# Designing a minibinder for an LprI domain protein

The target is the lysozyme inhibitor LprI N-terminal domain-containing protein of Pseudoroseomonas wenyumeiae, or possibly one domain of it.

Target sequence: MIALPVGFVALHALPVPAQAAPPAAETDAELLALCRRYMTAERRYTFLCDQEEIAQEAGQKEREARIGDLIRRAVEYQQDLLAQIVDTPARTVGGVRAKAKVCMSRVQTWATGSVMESDQPMWSLCRDLLGYDPGESAA

The binder is a helical miniprotein of 72 residues.

Starting sequence: MPTIRELRSRLLAGLPREARDRVREKEPAFEERYGDDATPEDFAALFRTVLEDYLGPDAPEQLARVDRVVAA

Modelled complex:
Amino acid sequence: MIALPVGFVALHALPVPAQAAPPAAETDAELLALCRRYMTAERRYTFLCDQEEIAQEAGQKEREARIGDLIRRAVEYQQDLLAQIVDTPARTVGGVRAKAKVCMSRVQTWATGSVMESDQPMWSLCRDLLGYDPGESAA
Amino acid sequence: MPTIRELRSRLLAGLPREARDRVREKEPAFEERYGDDATPEDFAALFRTVLEDYLGPDAPEQLARVDRVVAA
Repeated sequence: MIALPVGFVALHALPVPAQAAPPAAETDAELLALCRRYMTAERRYTFLCDQEEIAQEAGQKEREARIGDLIRRAVEYQQDLLAQIVDTPARTVGGVRAKAKVCMSRVQTWATGSVMESDQPMWSLCRDLLGYDPGESAA
Repeated sequence: MPTIRELRSRLLAGLPREARDRVREKEPAFEERYGDDATPEDFAALFRTVLEDYLGPDAPEQLARVDRVVAA
């Protein structure tokens, strides 16, 4: 309802230029693509971890080892995507929300489901940015 | 005494994602160093190192958990 570039001007201490208005999709297209790839990789990582557990319980040692190698590669790929996401500024609300979704997926939880104390500020912010569709998936 | 596979399963299940990822990152070097001679205690030491490096105020509780799982 109310656009707030006013905070820039009203808080003034600094001359903040008014924004130029490139189209939002063009402005954040690279970031959105990175975040989509990251979230796809997160689902694959979760699937592989589940499959590793199944292979372990079934005594399938060779399969378990192959899945472990795939998980390690998945972690490396996600770390690479994350570095690119960190280095890519969000310029739209959609970009900020895409970053928040990536950050929420990285919130560390203990097995009890509680958020690790060092991550609670990040968790709280990301939850607010994602608009309080409270989650069945806080962790 | 649990096997390394059993110990790994129980200990990984209780860790946050970043600690689990760090353990997995270090596993190839662990396997290269110890090979078939690895003991469960050698592997538990890997977990303790990761916990001490990354889990600040929560680490004493999780270090005690490592001790309990190893002793079982």

The target's site includes charged and polar helix residues such as Glu42, Glu52, Glu64, Gln78 and Arg106, along with the more hydrophobic Tyr45, Ile71 and Val75. Its Gln108, Trp110 and Met116 lie in a loop region.

All structures and binding effects here are computed and scored by a model, and none is measured. Each variant is made from, and compared with, the best design so far.

## 1. R5S+E61D

Problem: In helix 1, binder Arg5 forms a salt bridge with target Glu64 and a backbone hydrogen bond to Gln56, but lies against the like-charged Lys61. Binder Glu61, in helix 4, has no lasting contact. What does shortening both do?

Solution: The predicted effect is positive, and both substitutions are kept. Ser5 only grazes target Gln56 and Glu64, Asp61 makes no steady contact, and binder Asp58 is no longer close to target Glu117. Reduced charge repulsion may explain the gain, though neither substitution is tested alone.

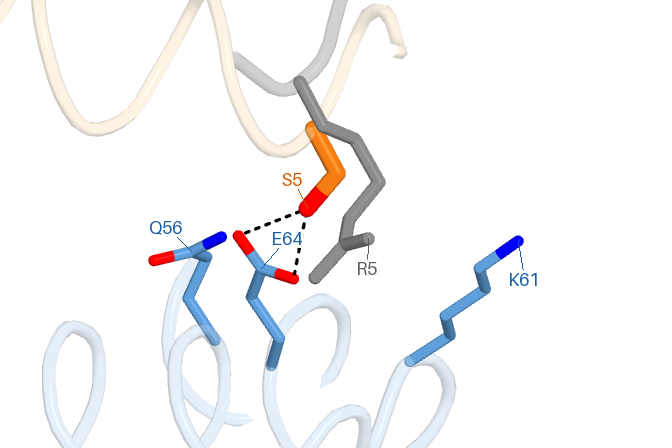
R5S beside target Gln56, Lys61 and Glu64, with the old side chain gray, the new one orange and target residues blue. Each close-up shows one of several predicted models, with close polar atoms joined by dashes; the description keeps to bonds found in a majority of the models.

## 2. S9A

Problem: Binder Ser9, in helix 1, hydrogen-bonds to target Gln56. What follows from removing its hydroxyl?

Solution: The variant is predicted to bind better and is carried forward. Ala9 rests against target Gln56. Alanine favors helices and is easier to desolvate, which may outweigh the lost bond.

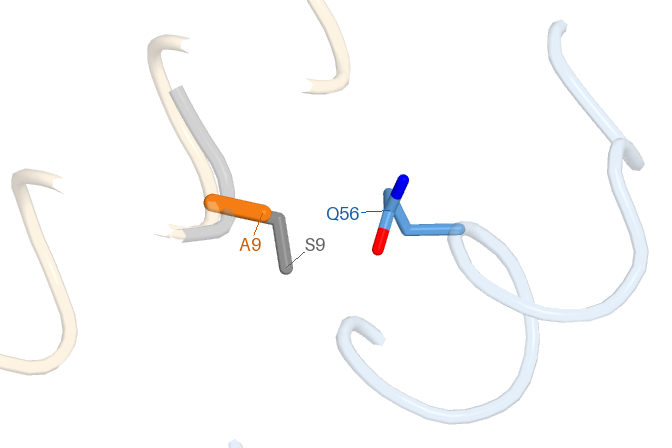
S9A beside target Gln56.

## 3. P2M

Problem: Binder Pro2 sits in a loop without steady target contact. How does methionine compare?

Solution: The predicted effect is about neutral, so Pro2 stays. Met2 does not engage the target either, which probably explains the result.

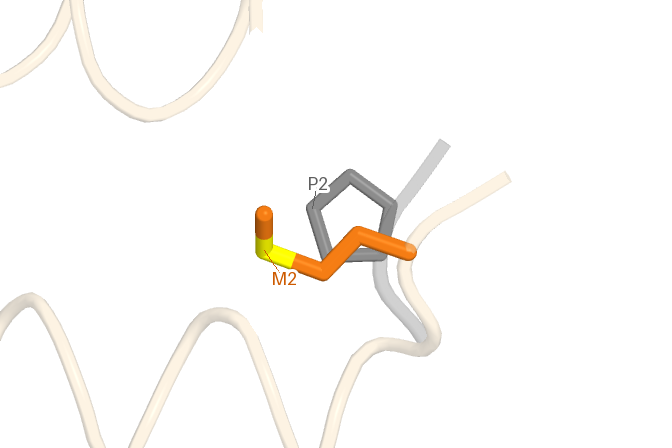
P2M, with no target residue near enough to draw.

## 4. R17S+L55I

Problem: Binder Arg17, in helix 2, pairs with target Glu42 and hydrogen-bonds to Tyr45 and Gln78, near the like-charged Arg106. Binder loop residue Leu55 leans on target Trp110 and Met116. How do serine and isoleucine fare?

Solution: The variant is far inferior by the score and is dropped. No reliable binding arrangement emerges. Serine lacks arginine's reach and charge, making it the likelier cause, although L55I may contribute.

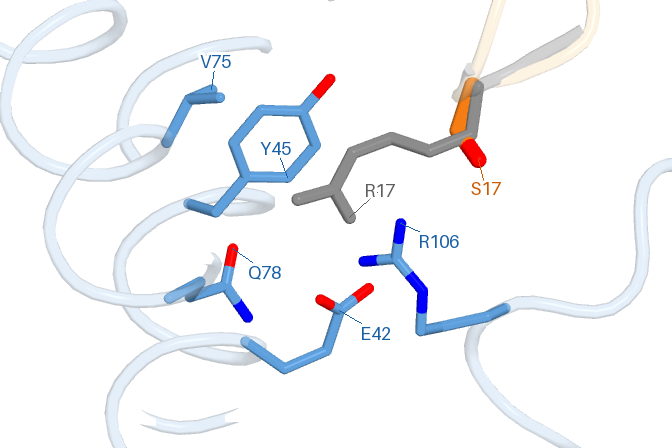
R17S overlaid on the earlier pose, with target Glu42, Tyr45, Val75, Gln78 and Arg106.

## 5. E18D

Problem: Binder Glu18, in helix 2, forms a salt bridge with target Arg106 and touches Gln108. What does a shorter acid do?

Solution: It is predicted to strengthen binding and is kept. Asp18 retains both contacts and adds side-chain and backbone hydrogen bonds to target Gln108, which also bonds to the backbone of binder Arg17. The shorter side chain may let the helix settle closer to the target's loop.

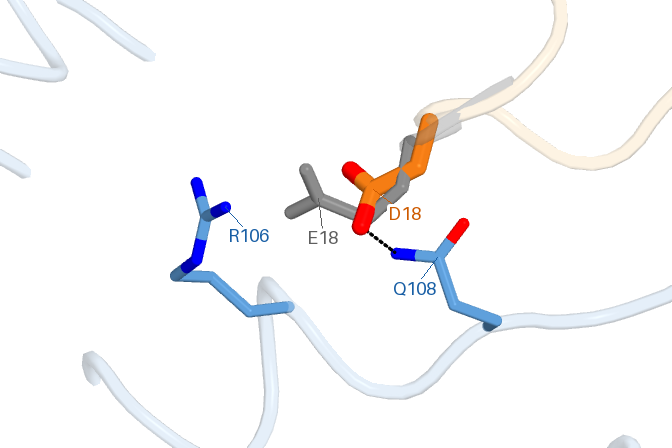
E18D with target Arg106 and Gln108.

## 6. A13S+R20N

Problem: Binder Ala13 in helix 1 brushes target Ala111, and binder Arg20 in helix 2 brushes target Tyr45. What happens with neutral polar residues at both?

Solution: Predicted binding is essentially unchanged, and the pair is set aside. Ser13 keeps its faint contact while Asn20 has no steady one, suggesting that both positions are peripheral.

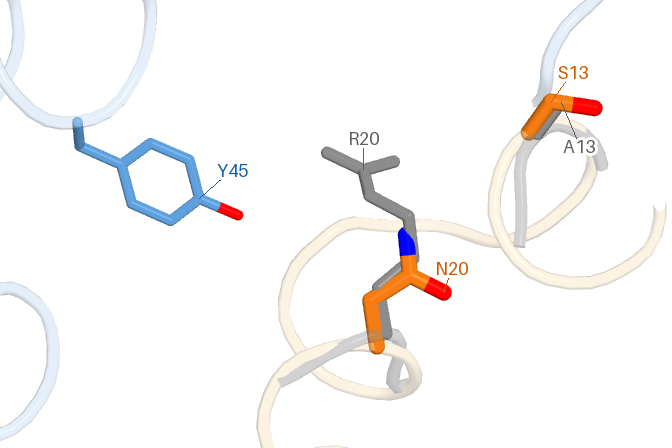
A13S+R20N with target Tyr45.

## 7. P16G

Problem: Just before helix 2, binder Pro16 nestles against target Gln108, Trp110 and Met116. What is the effect of glycine?

Solution: The predicted effect is strongly negative, so Pro16 stays. Gly16 only skims the target's loop. Binder Arg17 and Asp18 lose their hydrogen bonds to target Gln108, although binder Asp21 gains a salt bridge with target Arg106. In this sequence context, added flexibility may unsettle the start of the helix.

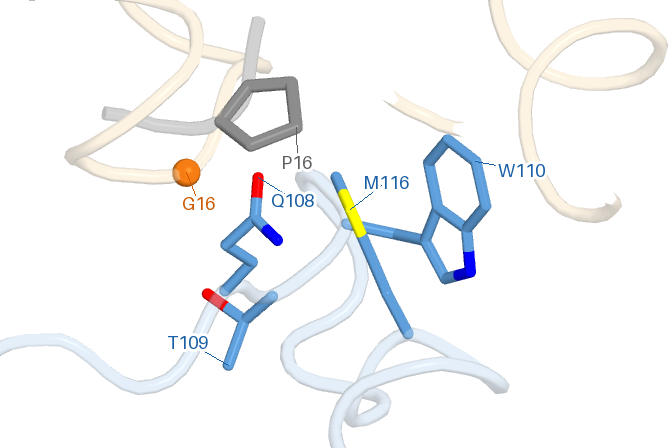
P16G with target Gln108, Thr109, Trp110 and Met116.

## 8. A13S+P16G+R20N+F43L

Problem: Binder Pro16 lies against the target's loop, while binder Ala13 and Arg20 make only glancing contacts. Binder Phe43, in helix 3, has no steady contact. What happens when all four change?

Solution: The combination is superior by the score, and all four are kept. None of the new residues does more than graze the target. Binder Asp21 trades its hydrogen bond to target Tyr45 for one to Gln79 and a salt bridge with Arg106, and binder Pro57 meets target Ser118. Binder Asp18 loses a hydrogen bond to target Gln108, and binder Glu27 a salt bridge with target Arg72.

Unlike in variant 7, binder Arg17 keeps its backbone bond to target Gln108. Leu43 may repack the binder so that it accommodates glycine, but no variant isolates it.

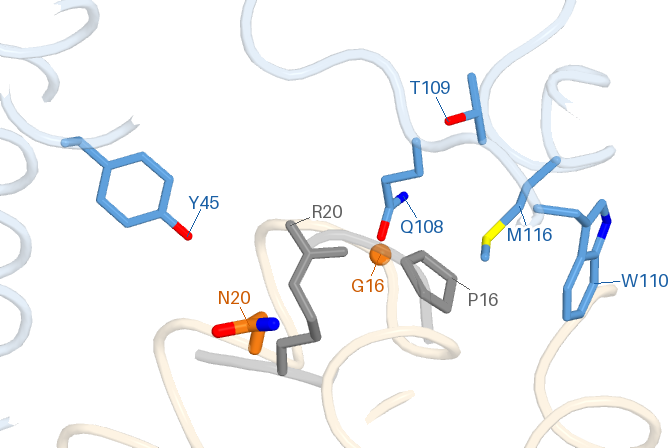
P16G+R20N with target Tyr45, Gln108, Thr109, Trp110 and Met116.

## 9. Y54L

Problem: Binder Tyr54, in helix 3, has no lasting target contact. How does leucine perform there?

Solution: It is predicted to weaken binding and is not adopted. Leu54 also stays off the target, while binder Gln62 gains contact with target Met116. These contacts do not explain the loss.

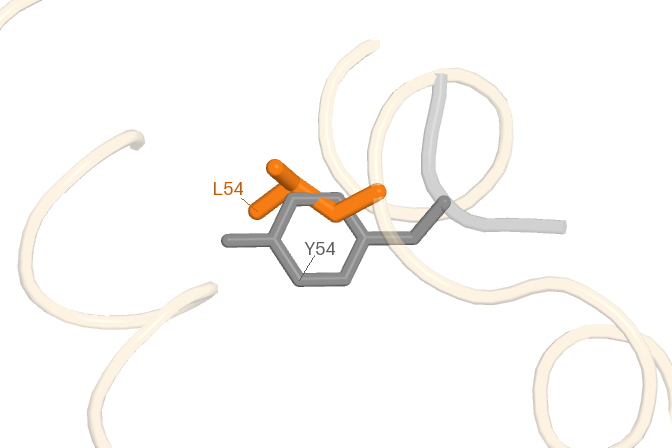
Y54L, with no target residue within drawing range.

## 10. L15M+D18K

Problem: Binder Leu15, ending helix 1, grazes target Met116, and binder Asp18 pairs with target Arg106. What do methionine and a charge reversal bring?

Solution: The variant is predicted to bind far worse and is discarded. Its placement on the target is uncertain. Lys18 would turn attraction to target Arg106 into repulsion, a plausible cause, though L15M cannot be excluded.

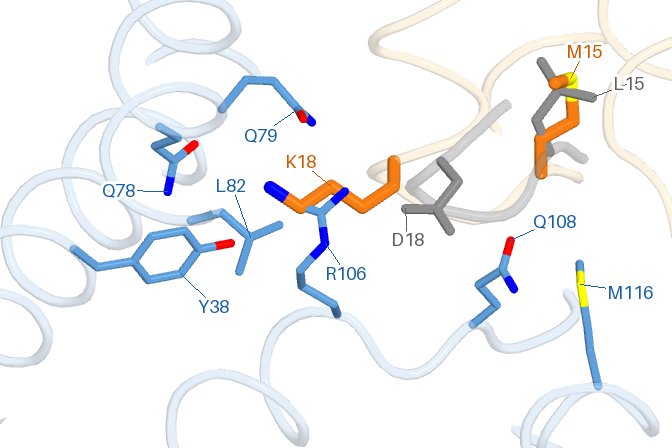
L15M+D18K overlaid on the earlier pose, with target Tyr38, Gln78, Gln79, Leu82, Arg106, Gln108 and Met116.

## 11. E6A+D21S+D58N

Problem: Binder Glu6 in helix 1 brushes target Gln56, and binder Asp21 in helix 2 engages target Val75, Gln79 and Arg106. In helix 4, binder Asp58 rests on target Trp110 and Met116 and hydrogen-bonds to the backbone of Glu117 and Ser118. What does neutralizing these acids do?

Solution: It is predicted to weaken binding greatly, so the acids stay. No dependable complex is modelled. Ser21 cannot form a salt bridge, and Asn58 probably attracts backbone NH groups less than aspartate does, but the effects cannot be separated.

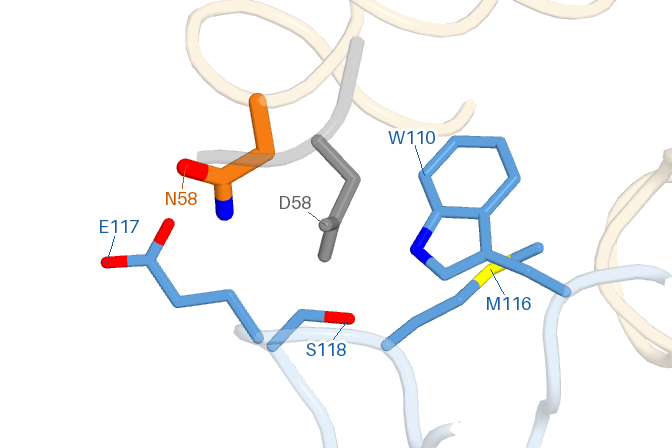
D58N overlaid on the earlier pose, with target Trp110, Met116, Glu117 and Ser118.

## 12. R17Q+P28E+Q62L

Problem: Binder Arg17 engages target Glu42, Tyr45, Gln78 and Gln108. Binder Pro28 in helix 2 touches target Arg72, and binder Gln62 in helix 4 touches target Trp110. How do their replacements compare?

Solution: The predicted effect is sharply negative, and none is kept. The binder cannot be placed reliably. Glutamine cannot form the salt bridge with target Glu42, a loss shared with variant 4, though the other substitutions may also matter.

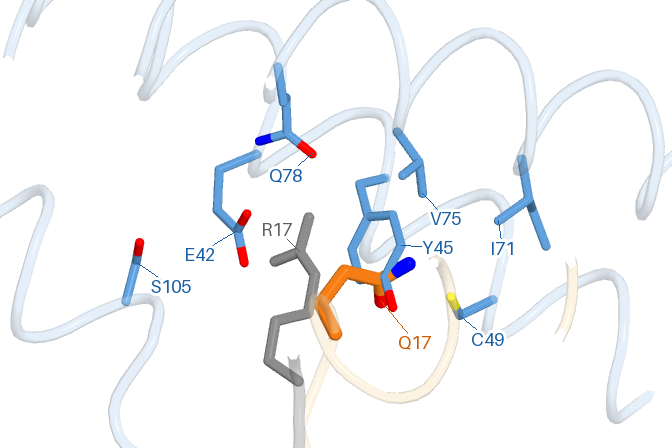
R17Q overlaid on the earlier pose, with target Glu42, Tyr45, Cys49, Ile71, Val75, Gln78 and Ser105.

## 13. R8N+N20R

Problem: Binder Arg8, in helix 1, forms salt bridges with target Glu52 and Glu64, while binder Asn20 skims target Tyr45. What if the two swap side chains?

Solution: The swap is far inferior by the score and is rejected. It yields no trustworthy binding mode. Earlier designs tolerate Arg20, so the likelier cause is the loss of positive charge between the target's acids.

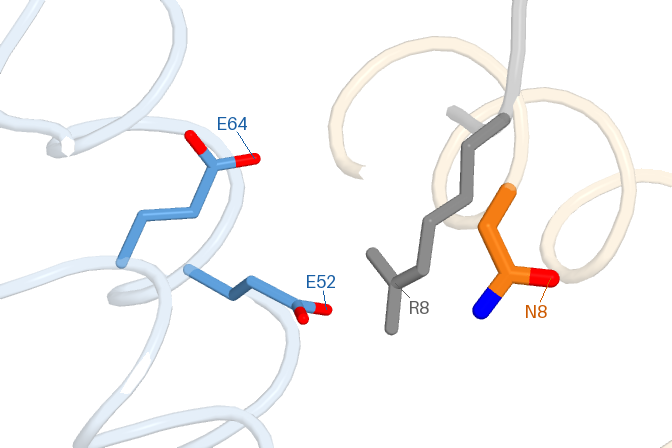
R8N with target Glu52 and Glu64.

## 14. L12M

Problem: Binder Leu12, in helix 1, makes no steady target contact. Does methionine change anything?

Solution: The variant is predicted to bind worse, so Leu12 remains. Met12 stays off the target, yet binder Arg8, Ala9 and Asp58 lose contacts with target Glu64, Gln56 and Trp110, respectively. Leucine may help position the helices through internal packing.

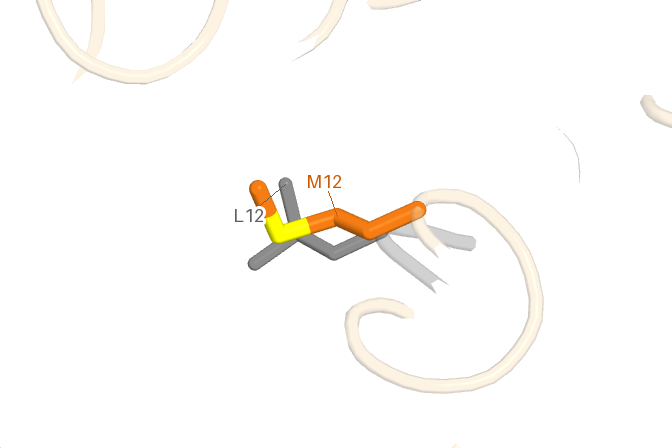
L12M, with no target residue close enough to show.

## 15. P2M+Y54L+L55K

Problem: Binder Pro2, Tyr54 and, by now, Leu55 all lack steady target contact. What comes of replacing them together?

Solution: The set is predicted to strengthen binding and is carried forward. The new residues make no lasting contact, but binder Asp18 regains its hydrogen bond to target Gln108. Since P2M on an earlier design is neutral and Y54L alone is negative, Lys55 or the combination may be responsible, presumably indirectly.

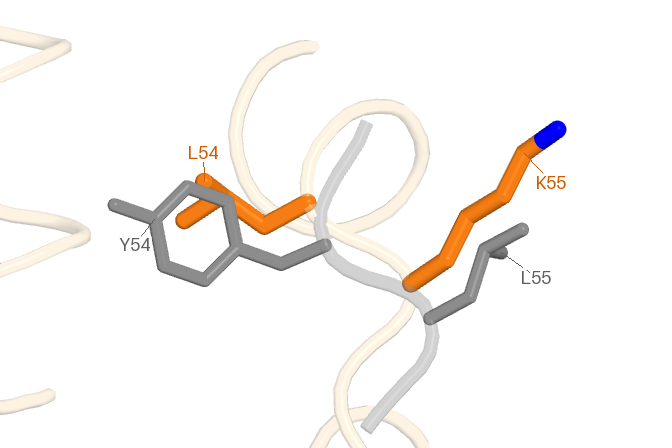
Y54L+L55K, with no target residue near enough to draw.

## 16. R8Y+A9E+D18R+D58A

Problem: Binder Arg8 pairs with target Glu52 and Glu64, and binder Ala9 touches target Gln56. Binder Asp18 holds target Arg106 and Gln108, while binder Asp58 meets target Trp110 and Met116 through Ser118. What does redistributing charge across these positions do?

Solution: The predicted effect is strongly negative, and the variant is dropped. The binder docks differently: Tyr8 lies on target Trp110 and Met116, Glu9 takes over the former contacts of binder Asp58, and Arg18 reaches target Glu52 and Ile71. Binder Ala58 is disengaged. The new contacts apparently cannot make up for the original charge pairing.

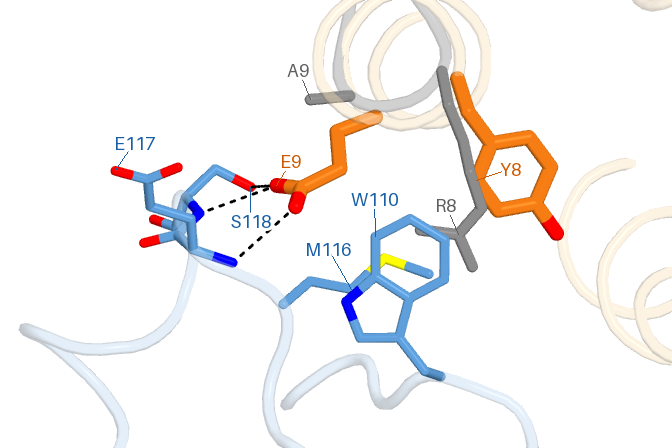
R8Y+A9E with the old binder overlaid on the new pose, beside target Trp110, Met116, Glu117 and Ser118.

## 17. R17H

Problem: Binder Arg17 lies on target Tyr45, pairs with Glu42 and hydrogen-bonds to Gln78 and Gln108. How does histidine compare?

Solution: It is predicted to bind far worse, and Arg17 stays. No convincing complex emerges. This lone substitution isolates position 17: histidine, shorter and mostly uncharged, probably cannot span the same target residues.

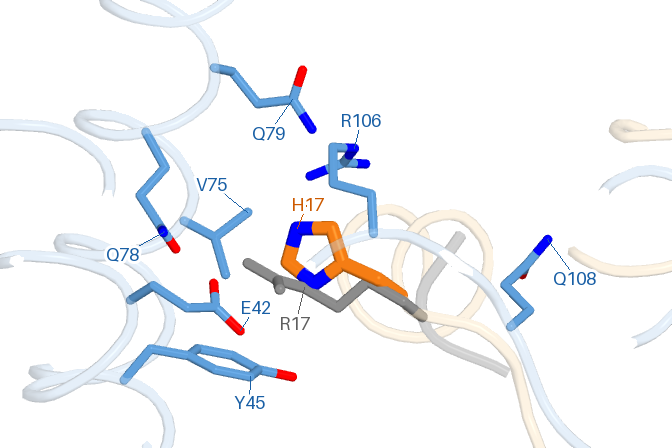
R17H overlaid on the earlier pose, with target Glu42, Tyr45, Val75, Gln78, Gln79, Arg106 and Gln108.

## 18. L15F+D21Q+P28V+D58R

Problem: Binder Leu15 grazes target Met116, and binder Pro28 touches target Arg72. Binder Asp21 pairs with target Arg106, and binder Asp58 bonds to target Glu117 and Ser118. What do bulkier side chains do?

Solution: The variant is far inferior by the score and is not kept. In a changed pose, Phe15 meets target Trp110 and Met116, and Val28 meets target Val75 and Glu76. Binder Gln21 hydrogen-bonds to target Glu42 and Gln78, and binder Arg58 to target Thr112 and Ser114. Losing both aspartates may drive the shift, though no substitution is isolated.

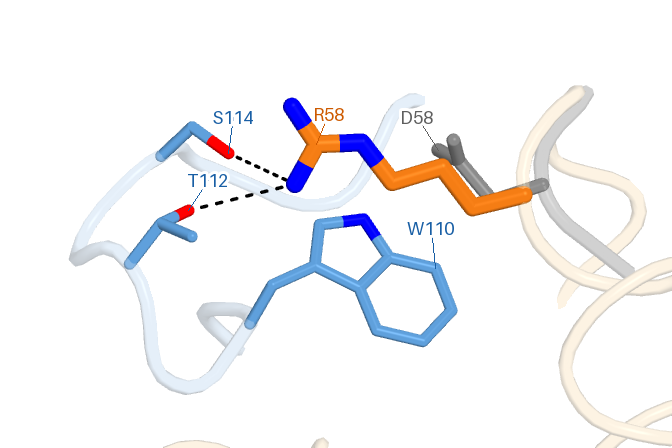
D58R with the old binder overlaid on the new pose, beside target Trp110, Thr112 and Ser114.

## The final design and what the target favors

Variant 15 is the best overall and is predicted to bind far better than the start. It carries P2M+R5S+S9A+A13S+P16G+E18D+R20N+F43L+Y54L+L55K+E61D.

Final sequence: MMTISELRARLLSGLGRDANDRVREKEPAFEERYGDDATPEDLAALFRTVLEDLKGPDAPDQLARVDRVVAA

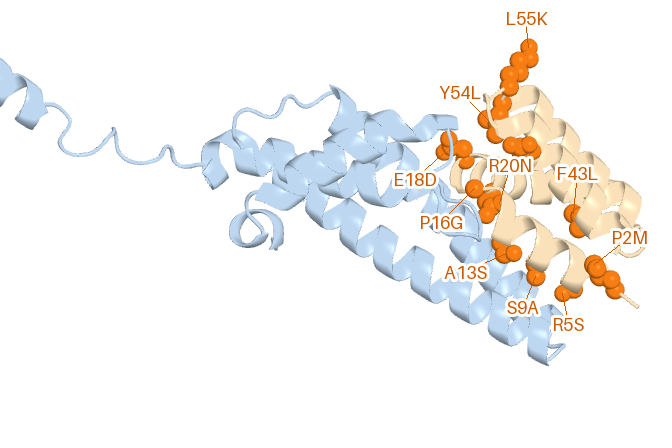
The final complex, with the target pale blue, the binder pale orange and side chains that differ from the start as orange spheres.

The predictions favor long, positive side chains facing the target's acids. The evidence is clearest for binder Arg17 at target Glu42, followed by binder Arg8 at target Glu52 and Glu64. Binder Arg24 also pairs with target Glu52 but is never varied.

They also favor short acids: binder Asp18 and Asp21 around target Arg106, and binder Asp58 against the backbone of target Glu117 and Ser118. Of these, only Asp18 is tested alone. Small residues suit binder positions 5 and 9, where Ser5 ends up hydrogen-bonded to target Glu64 and Ala9 rests on target Gln56. Binder Asp61 and Gln62 add packing against target Trp110.

The predictions disfavor variants that neutralize or reverse the main charge pairs, even when new contacts appear. They also suggest caution at binder positions 12, 16 and 54: Met12 is unfavorable, and Gly16 and Leu54 are each unfavorable alone, appearing in improved designs only alongside other substitutions.